# An antibody Fv against a bacterial carrier domain

A serine at the start of a helix, flanked by an aspartate and a phenylalanine, marked this site. It belonged to the target, a bacterial carrier domain-containing protein, and the binder was an antibody Fv. Every structure and every effect on binding described here came from computation, not measurement.

Target sequence: MVRMEQIKEQLVFFLQNEIFDSSIRIDPDTDLFETGFDSFSLVKLLVFIEKKYNLRIPEEKLTEDTLRDVNRISELIYAFQKD

Starting Fv: VH: QVQLQESGPGLVKPSETLSLTCTVSGGSDSSRYIYWGWIRQPPGKGLEWIGSILGRVPIRYNPSLKSRVTISVDTSKNQFSLKMNSMTAADTAVYYCARNELTAEELLRAHKDGYFAYWGQGTLVTVSS VL: QSALTQPPSVSGAPGQRVAISCTGSSANIGAGYYVHWYQQLPRTAPKLLIYGNSNRPSGVPDRFSGSQSGTSASLVITGLQPEDEADYFCQSYDDSLNASVFGTGTKVTVL

Modelled complex:
């Protein structure tokens, strides 16, 4: 089971290095959709989550609200790992 | 076996808001992400993409229409909706909802240039006074 | 201002080969975006015919084929049948318009 803070660190690292320009700072409460998260970014994030955590986000959770920031995404991932 | 059906008014007055819904029937594979679109076709003319939504995340809108368009999904009703404000005669068209079901890897290949495997029958919307 | 241009019409006799071009630019097909093709029979919704440049969905006859080269794509119909009389549209994405775009459409007439 991956701890919540570790999940946050992994997501921030992925977003900062694979999605956003180095001039844009990402921290756990950054609103991704207001910061320029586009459709390609969303799909890359989905692939990352599936590979890293063996999780396909349920259809009902695939929403802007659930995916708004790293805090919310990490809560979703952590809850899935607890079964 | 997925089937789509548009519903809404066939006649809209100028400056009013169009509201359309798309109802889905038939099973889907829970291992796939659902990709939706609205497309329109003026009578005797070509197709124009309006916008797309992945799950319940509106991922892209046609910039020429973005200021007037809202796309949403209602999970409790299994409905995909379009609202378009400030209708004019130029908006007279057949409106189609469309859908695909893709794995994350398939989406990665087709994130911007996604295609639509399932289409509704279309509904004609006429804008007239 | 059409991003994907197609001939307005092509025609052929039954059994012949016809080809439909989809001419784009470096902002769309030339940027590496896939091309998809749709068949629209009279008074019906479009039907997916080809996706990802050259893939046929289940149920589409192998007499339909797609290809892409440079900034253009092509749909080829071999063994032309009367039921192939329809409008055909290509689709891709355009970086300049920041939009998914459909081609201008081609009416295929079977003589």
């Amino acid at each position: 089971m991956v701890r919540m803070e570790q999940i946050k660190e992994q997501l921030v690292f992925f977003l900062q290095n694979e999605i956003f320009d180095s001039s844009i700072r990402i921290d756990p409460d950054t609103d991704l959709f207001e910061t320029g998260f586009d459709s390609f970014s969303l799909v890359k994030l989905l692939v990352f989550i599936e590979k890293k955590y063996n999780l396909r986000i349920p259809e009902e959770k695939l929403t802007e609200d659930t995916l708004r920031d790293v805090n919310r995404i990490s809560e979703l991932i952590y809850a899935f790992q607890k079964d | 076996q997925v089937q789509l059906q548009e519903s809404g008014p066939g006649l809209v007055k100028p400056s009013e808001t169009l509201s359309l819904t798309c109802t889905v029937s038939g099973g889907s594979d829970s291992s796939r992400y659902i990709y939706w679109g609205w497309i329109r076709q003026p009578p005797g003319k070509g197709l124009e993409w309006i916008g797309s939504i992945l799950g319940r995340v509106p991922i892209r809108y046609n910039p020429s229409l973005k200021s007037r368009v809202t796309i949403s999904v209602d999970t409790s009703k299994n409905q995909f909706s379009l609202k378009m404000n400030s209708m004019t005669a130029a908006d007279t068209a057949v409106y189609y909802c469309a859908r695909n079901e893709l794995t994350a890897e398939e989406l990665l290949r087709a994130h911007k240039d996604g295609y639509f495997a399932y289409w509704g029958q279309g509904t004609l919307v006429t804008v007239s006074s | 201002q059409s991003a994907l241009t197609q001939p307005p019409s092509v025609s052929g006799a039954p059994g012949q080969r016809v080809a439909i071009s989809c001419t784009g630019s470096s902002a769309n097909i030339g940027a590496g975006y896939y091309v998809h093709w749709y068949q629209q029979l009279p008074r019906t919704a479009p039907k997916l015919l080809i996706y990802g440049n050259s893939n046929r969905p289940s149920g589409v006859p192998d007499r339909f084929s797609g290809s892409q080269s440079g900034t253009s794509a092509s749909l080829v119909i071999t063994g032309l049948q009367p039921e192939d009389e329809a409008d055909y549209f290509c689709q891709s994405y355009d970086d300049s318009l920041n939009a998914s775009v459909f081609g201008t459409g081609t009416k295929v007439t079977v003589l």

H: and L: denote the antibody's heavy and light chains, numbered sequentially rather than by an antibody scheme, and unprefixed residues are the target's. Each mutant was built on and compared with the template, the best design up to that point.

## CDR-H2 and CDR-H1 beside L62

We began with H:V57I, in CDR-H2, where valine lay against L42, T63 and E64. The mutant outperformed the start in silico and became the template. Isoleucine kept those neighbours and also reached F33 and L62, so its extra carbon probably filled a hydrophobic hollow more completely.

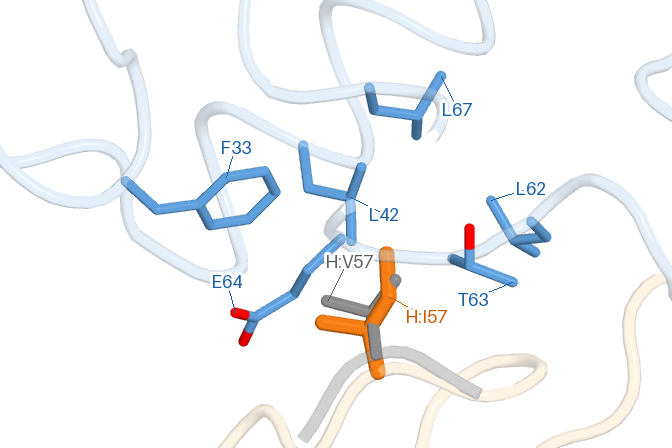
H:V57I among F33, L42, L62, T63, E64 and L67, with the old side chain gray, the new one orange and target residues blue. Here and below, any dashes link polar atoms that lie close in one sampled model; only those that persist from model to model count as bonds in the text.

H:Y33S changed a CDR-H1 tyrosine that rested on L46, R56 and L62 and hydrogen-bonded to E50. Predicted affinity fell sharply. The antibody could no longer be placed with confidence, suggesting that a hydroxyl without the ring could not anchor this loop.

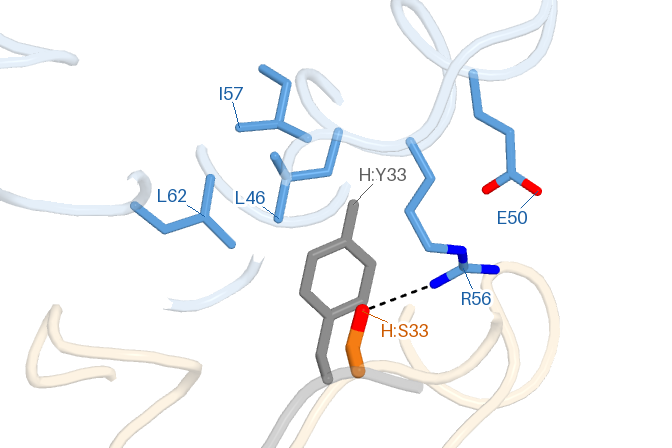
H:Y33S with L46, E50, R56, I57 and L62.

## The helix bearing S39, F40 and V43

In CDR-H3, H:H111S replaced a histidine that, in this template, hydrogen-bonded to S39 and leaned on F40. It underperformed in silico. Serine only grazed F40 and V43, apparently too short to bridge the gap, and contacts elsewhere lapsed, including H:I57 with F33.

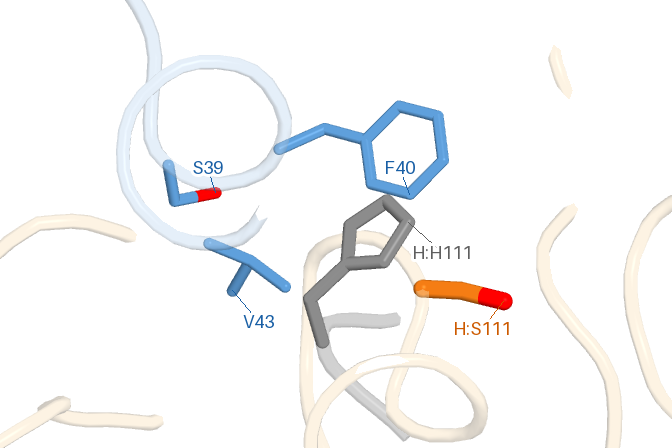
H:H111S with S39, F40 and V43.

H:H111Q put a longer polar side chain beside S39 and F40. Predicted affinity fell. Yet glutamine kept the S39 hydrogen bond, added one to the F40 backbone and touched V43, although H:R56 left E59. The contacts did not readily explain the loss.

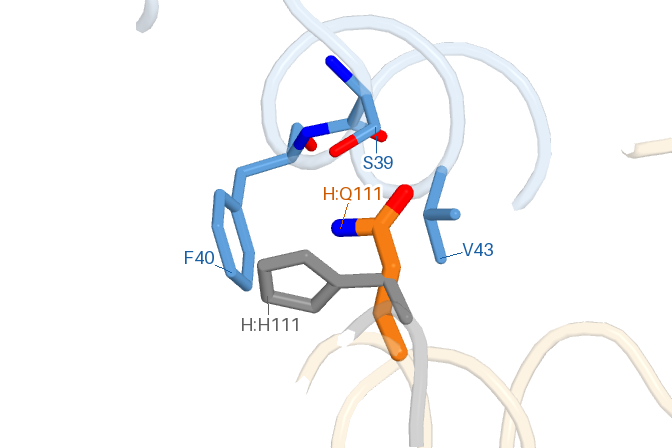
H:H111Q with S39, F40 and V43.

Nearby, H:L107F enlarged a leucine seated on V43. This mutant underperformed badly in silico. No reliable binding arrangement emerged, perhaps because a rigid ring did not fit against the helix.

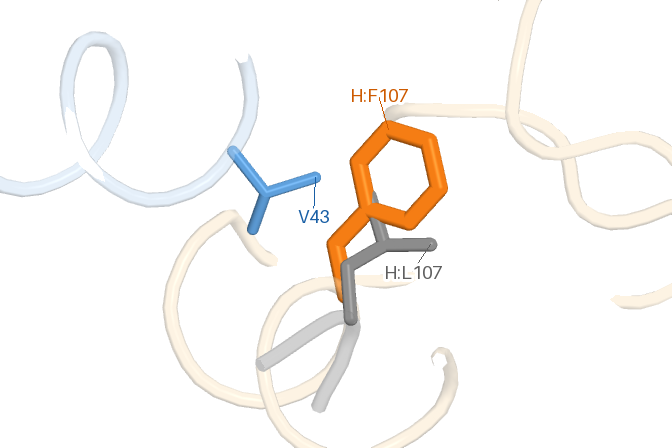
H:L107F with V43.

H:I59V trimmed the CDR-H2 isoleucine that touched S39. Down went the predicted affinity. Valine still met S39, and H:R56 even gained a hydrogen bond to the E60 backbone, so a looser fit was only a guess at the cause.

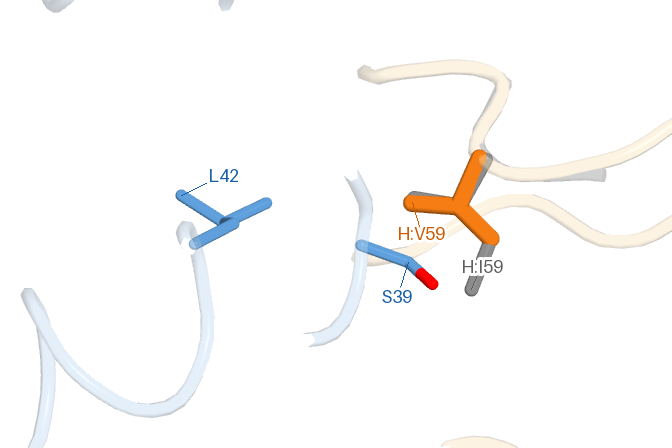
H:I59V with S39 and L42.

With H:L107A, the leucine on V43 shrank to alanine. Predicted affinity fell steeply, and the complex became uncertain. Alanine presumably left V43 uncovered, so this position seemed sensitive to size in both directions.

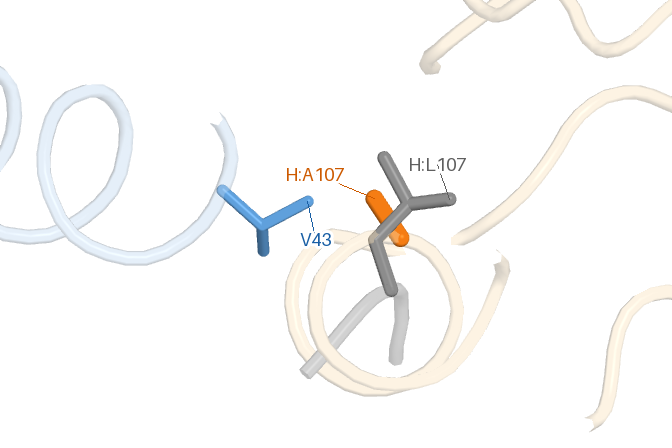
H:L107A, laid onto the template's pose, with V43.

## Around E59 and along the helix

H:R56D reversed a charge in CDR-H2, where arginine lay along E59, E60 and T63 and made a backbone-to-backbone hydrogen bond with L62. The mutant underperformed in silico. The backbone bond survived and H:A104 picked up L46, but the arginine's packing was gone. The neighbouring glutamates probably also repelled the aspartate.

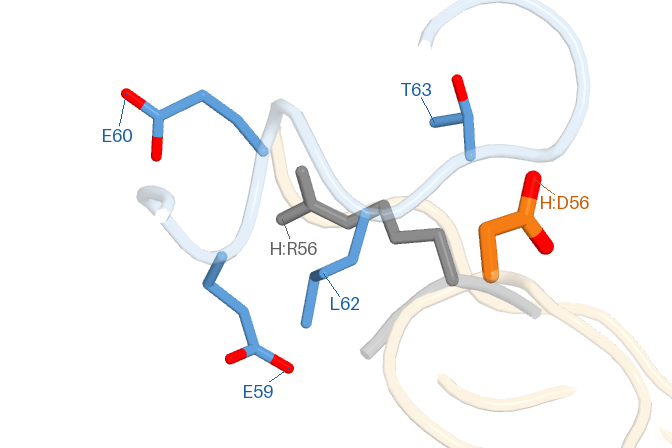
H:R56D with E59, E60, L62 and T63.

H:L107M offered V43 a flexible side chain of about leucine's size. Predicted affinity fell, though less than with phenylalanine or alanine. Methionine kept the V43 contact, while H:R56 lost E59. Size seemed to matter most, with leucine's branched shape adding something more.

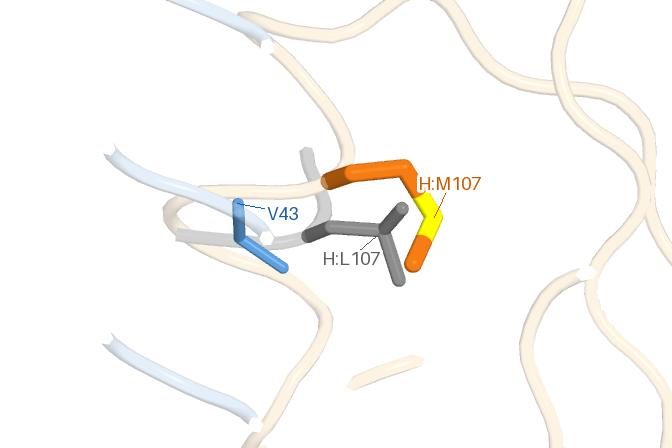
H:L107M with V43.

H:R60Y exchanged a CDR-H2 arginine that only brushed S39. In silico, it underperformed by a wide margin. Tyrosine settled against S39, but H:R56 lost both E59 and its backbone bond to L62. The ring may have made its contact by pushing the loop out of position.

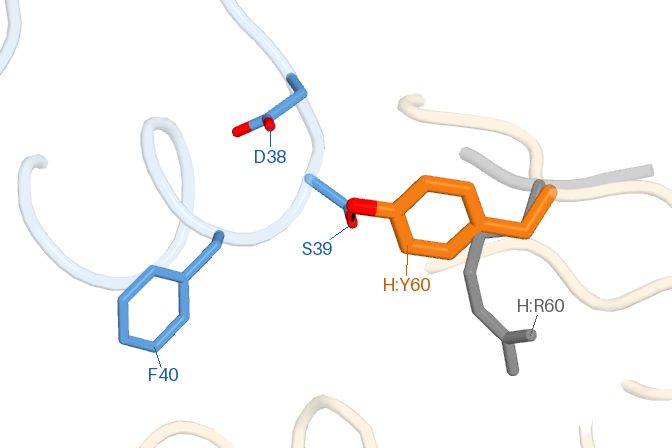
H:R60Y with D38, S39 and F40.

H:W36K altered a CDR-H1 tryptophan that had no lasting contact with the target. Predicted affinity rose, and this mutant became the template. Lysine formed a salt bridge with E59, the likely source of the gain. The interface also shifted: H:A104 reached L46, H:L54 left L42, H:R56 left E59, and H:Y33 traded its hydrogen bond with E50 for one to the I57 backbone.

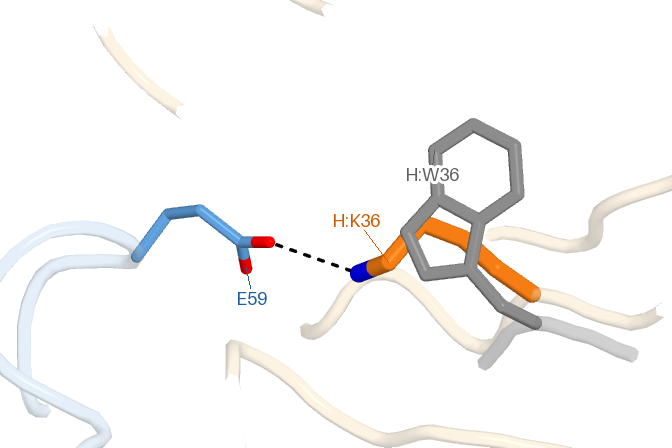
H:W36K with E59.

H:Y33W then enlarged that tyrosine, which still rested on L46, R56 and L62. The result was a large fall in predicted affinity. Tryptophan touched L46 and hydrogen-bonded to E50 but gave up R56, I57 and L62. H:I34, H:L54 and H:A104 also lost contacts, as though the bigger ring had wedged the surfaces apart.

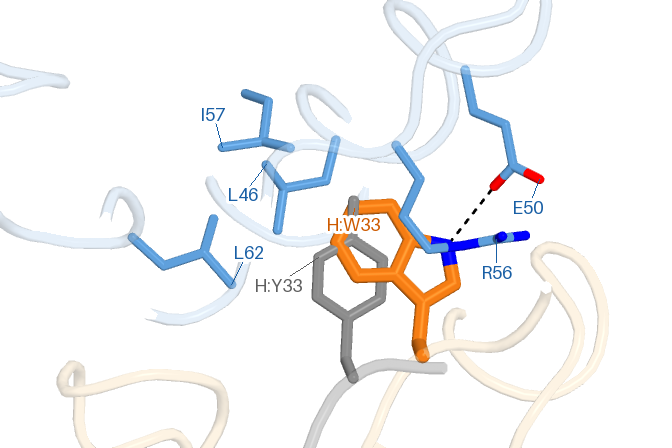
H:Y33W with L46, E50, R56, I57 and L62.

H:H111W brought the same ring to the histidine on S39 and F40. It underperformed the template in silico. Tryptophan held F40 but missed the S39 hydrogen bond, and H:I57 lost E64. Taken with serine and glutamine, this suggested that histidine's advantage lay in combining a compact ring with a hydrogen bond.

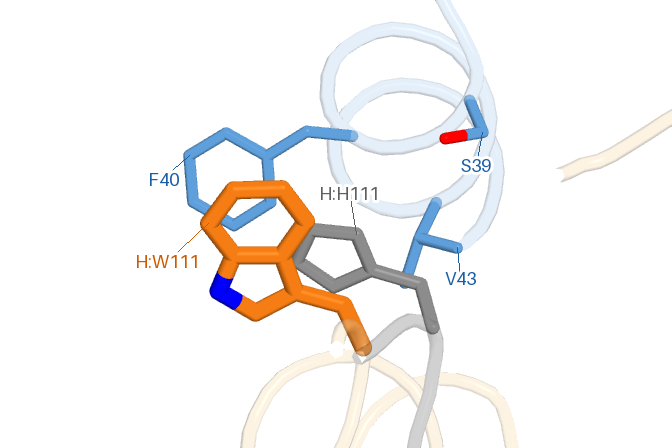
H:H111W with S39, F40 and V43.

## The L62 loop and the K51 edge

H:I57V restored the original valine where isoleucine touched F33, L42, L62, T63 and E64. Predicted affinity fell. F33 and L62 slipped out of reach, and H:H111 lost its bond to S39, supporting the view that the extra carbon helped seat the antibody.

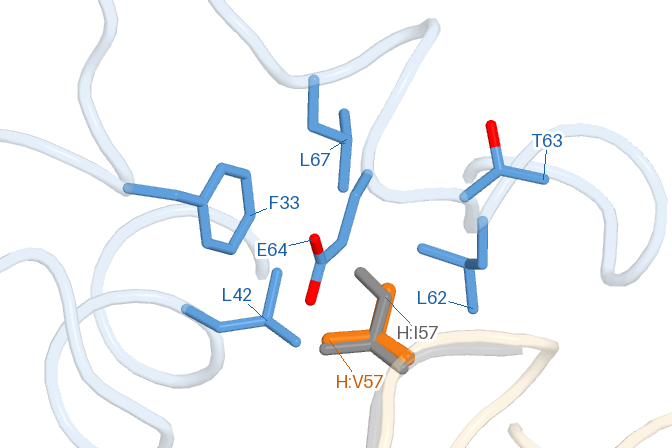
H:I57V with F33, L42, L62, T63, E64 and L67.

H:I57A cut the same hollow-filling isoleucine back to a methyl group. The mutant underperformed severely in silico, and no dependable pose was found. From alanine through valine to isoleucine, the predictions appeared to reward hydrophobic volume.

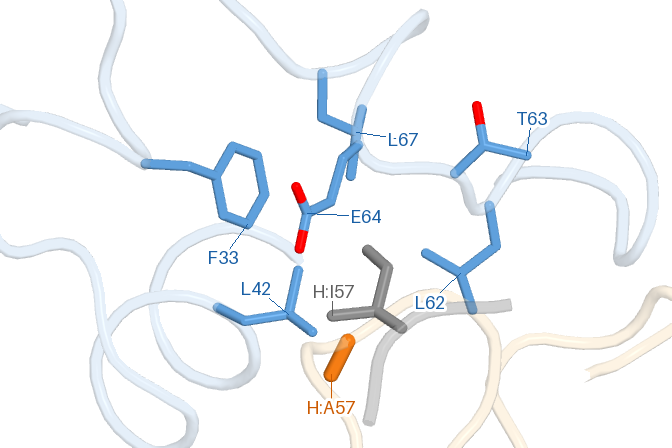
H:I57A, laid onto the template's pose, with F33, L42, L62, T63, E64 and L67.

In CDR-H3, H:E105D shortened a glutamate that formed a salt bridge with K51. A fall in predicted affinity followed. Aspartate kept the bridge, but H:A104 lost L46, so the shorter reach may have tugged the loop aside.

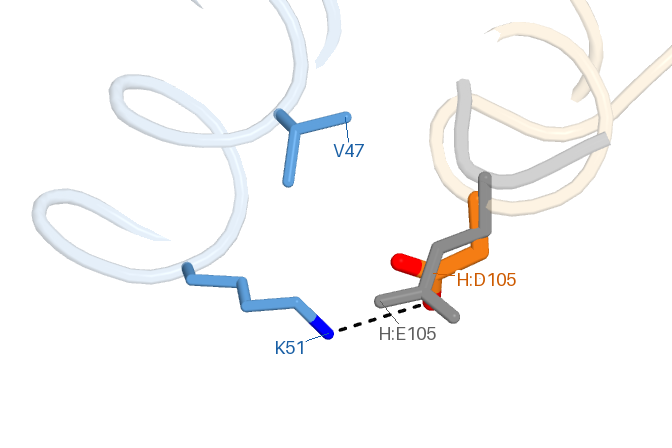
H:E105D with V47 and K51.

H:R56H replaced the arginine that now touched T63 and retained its backbone bond to L62. This mutant outperformed the template in silico and took its place. Histidine preserved both contacts and also lay against L62. With H:K36 already serving E59, a compact, mostly neutral ring probably suited this spot better than either charged residue.

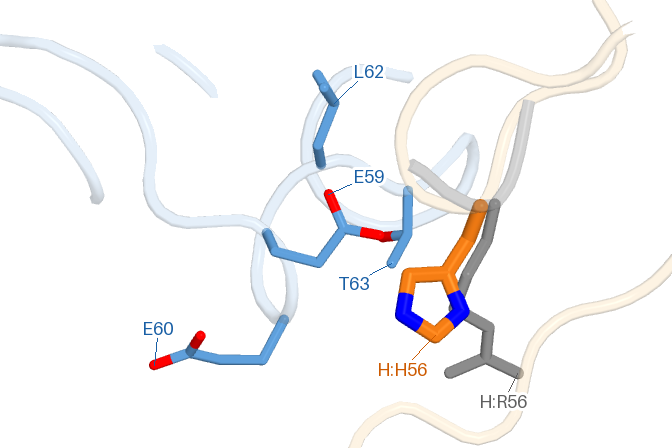
H:R56H with E59, E60, L62 and T63.

## The whole interface

The best design overall was H:W36K + H:R56H + H:V57I. It far outperformed the start in silico, with a confidently modelled interface carried by the heavy chain.

Final Fv: VH: QVQLQESGPGLVKPSETLSLTCTVSGGSDSSRYIYKGWIRQPPGKGLEWIGSILGHIPIRYNPSLKSRVTISVDTSKNQFSLKMNSMTAADTAVYYCARNELTAEELLRAHKDGYFAYWGQGTLVTVSS VL: QSALTQPPSVSGAPGQRVAISCTGSSANIGAGYYVHWYQQLPRTAPKLLIYGNSNRPSGVPDRFSGSQSGTSASLVITGLQPEDEADYFCQSYDDSLNASVFGTGTKVTVL

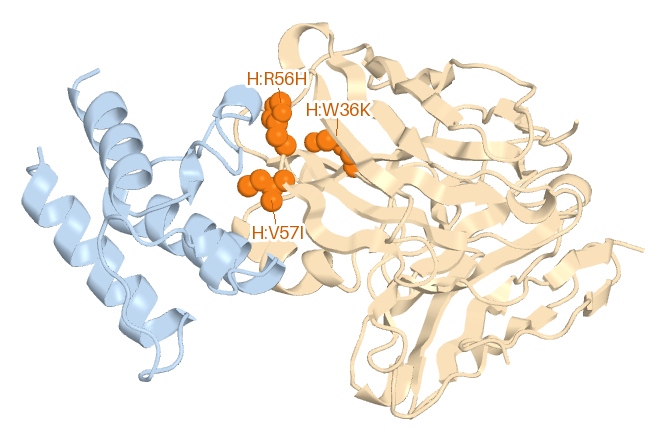
The final complex, with the target pale blue, the binder pale orange and side chains that differ from the start as orange spheres.

For this target, the predictions favored closely fitted hydrophobic contacts: isoleucine at H:57 in the hollow formed by F33, L42 and L62, tyrosine at H:33 across L46, R56 and L62, and leucine at H:107 on V43. Around S39 and F40, they preferred histidine at H:111, isoleucine at H:59 and arginine at H:60, which hydrogen-bonded to S39 in the final model. They also favored long, complementary charges, with lysine at H:36 for E59 and glutamate at H:105 for K51, and a histidine at H:56 against L62 and T63.

The changes to avoid, by these predictions, were small side chains at H:33, H:57 or H:107, larger rings at H:33, H:107 or H:111, tyrosine at H:60, and an acid at H:56 beside the target's glutamates.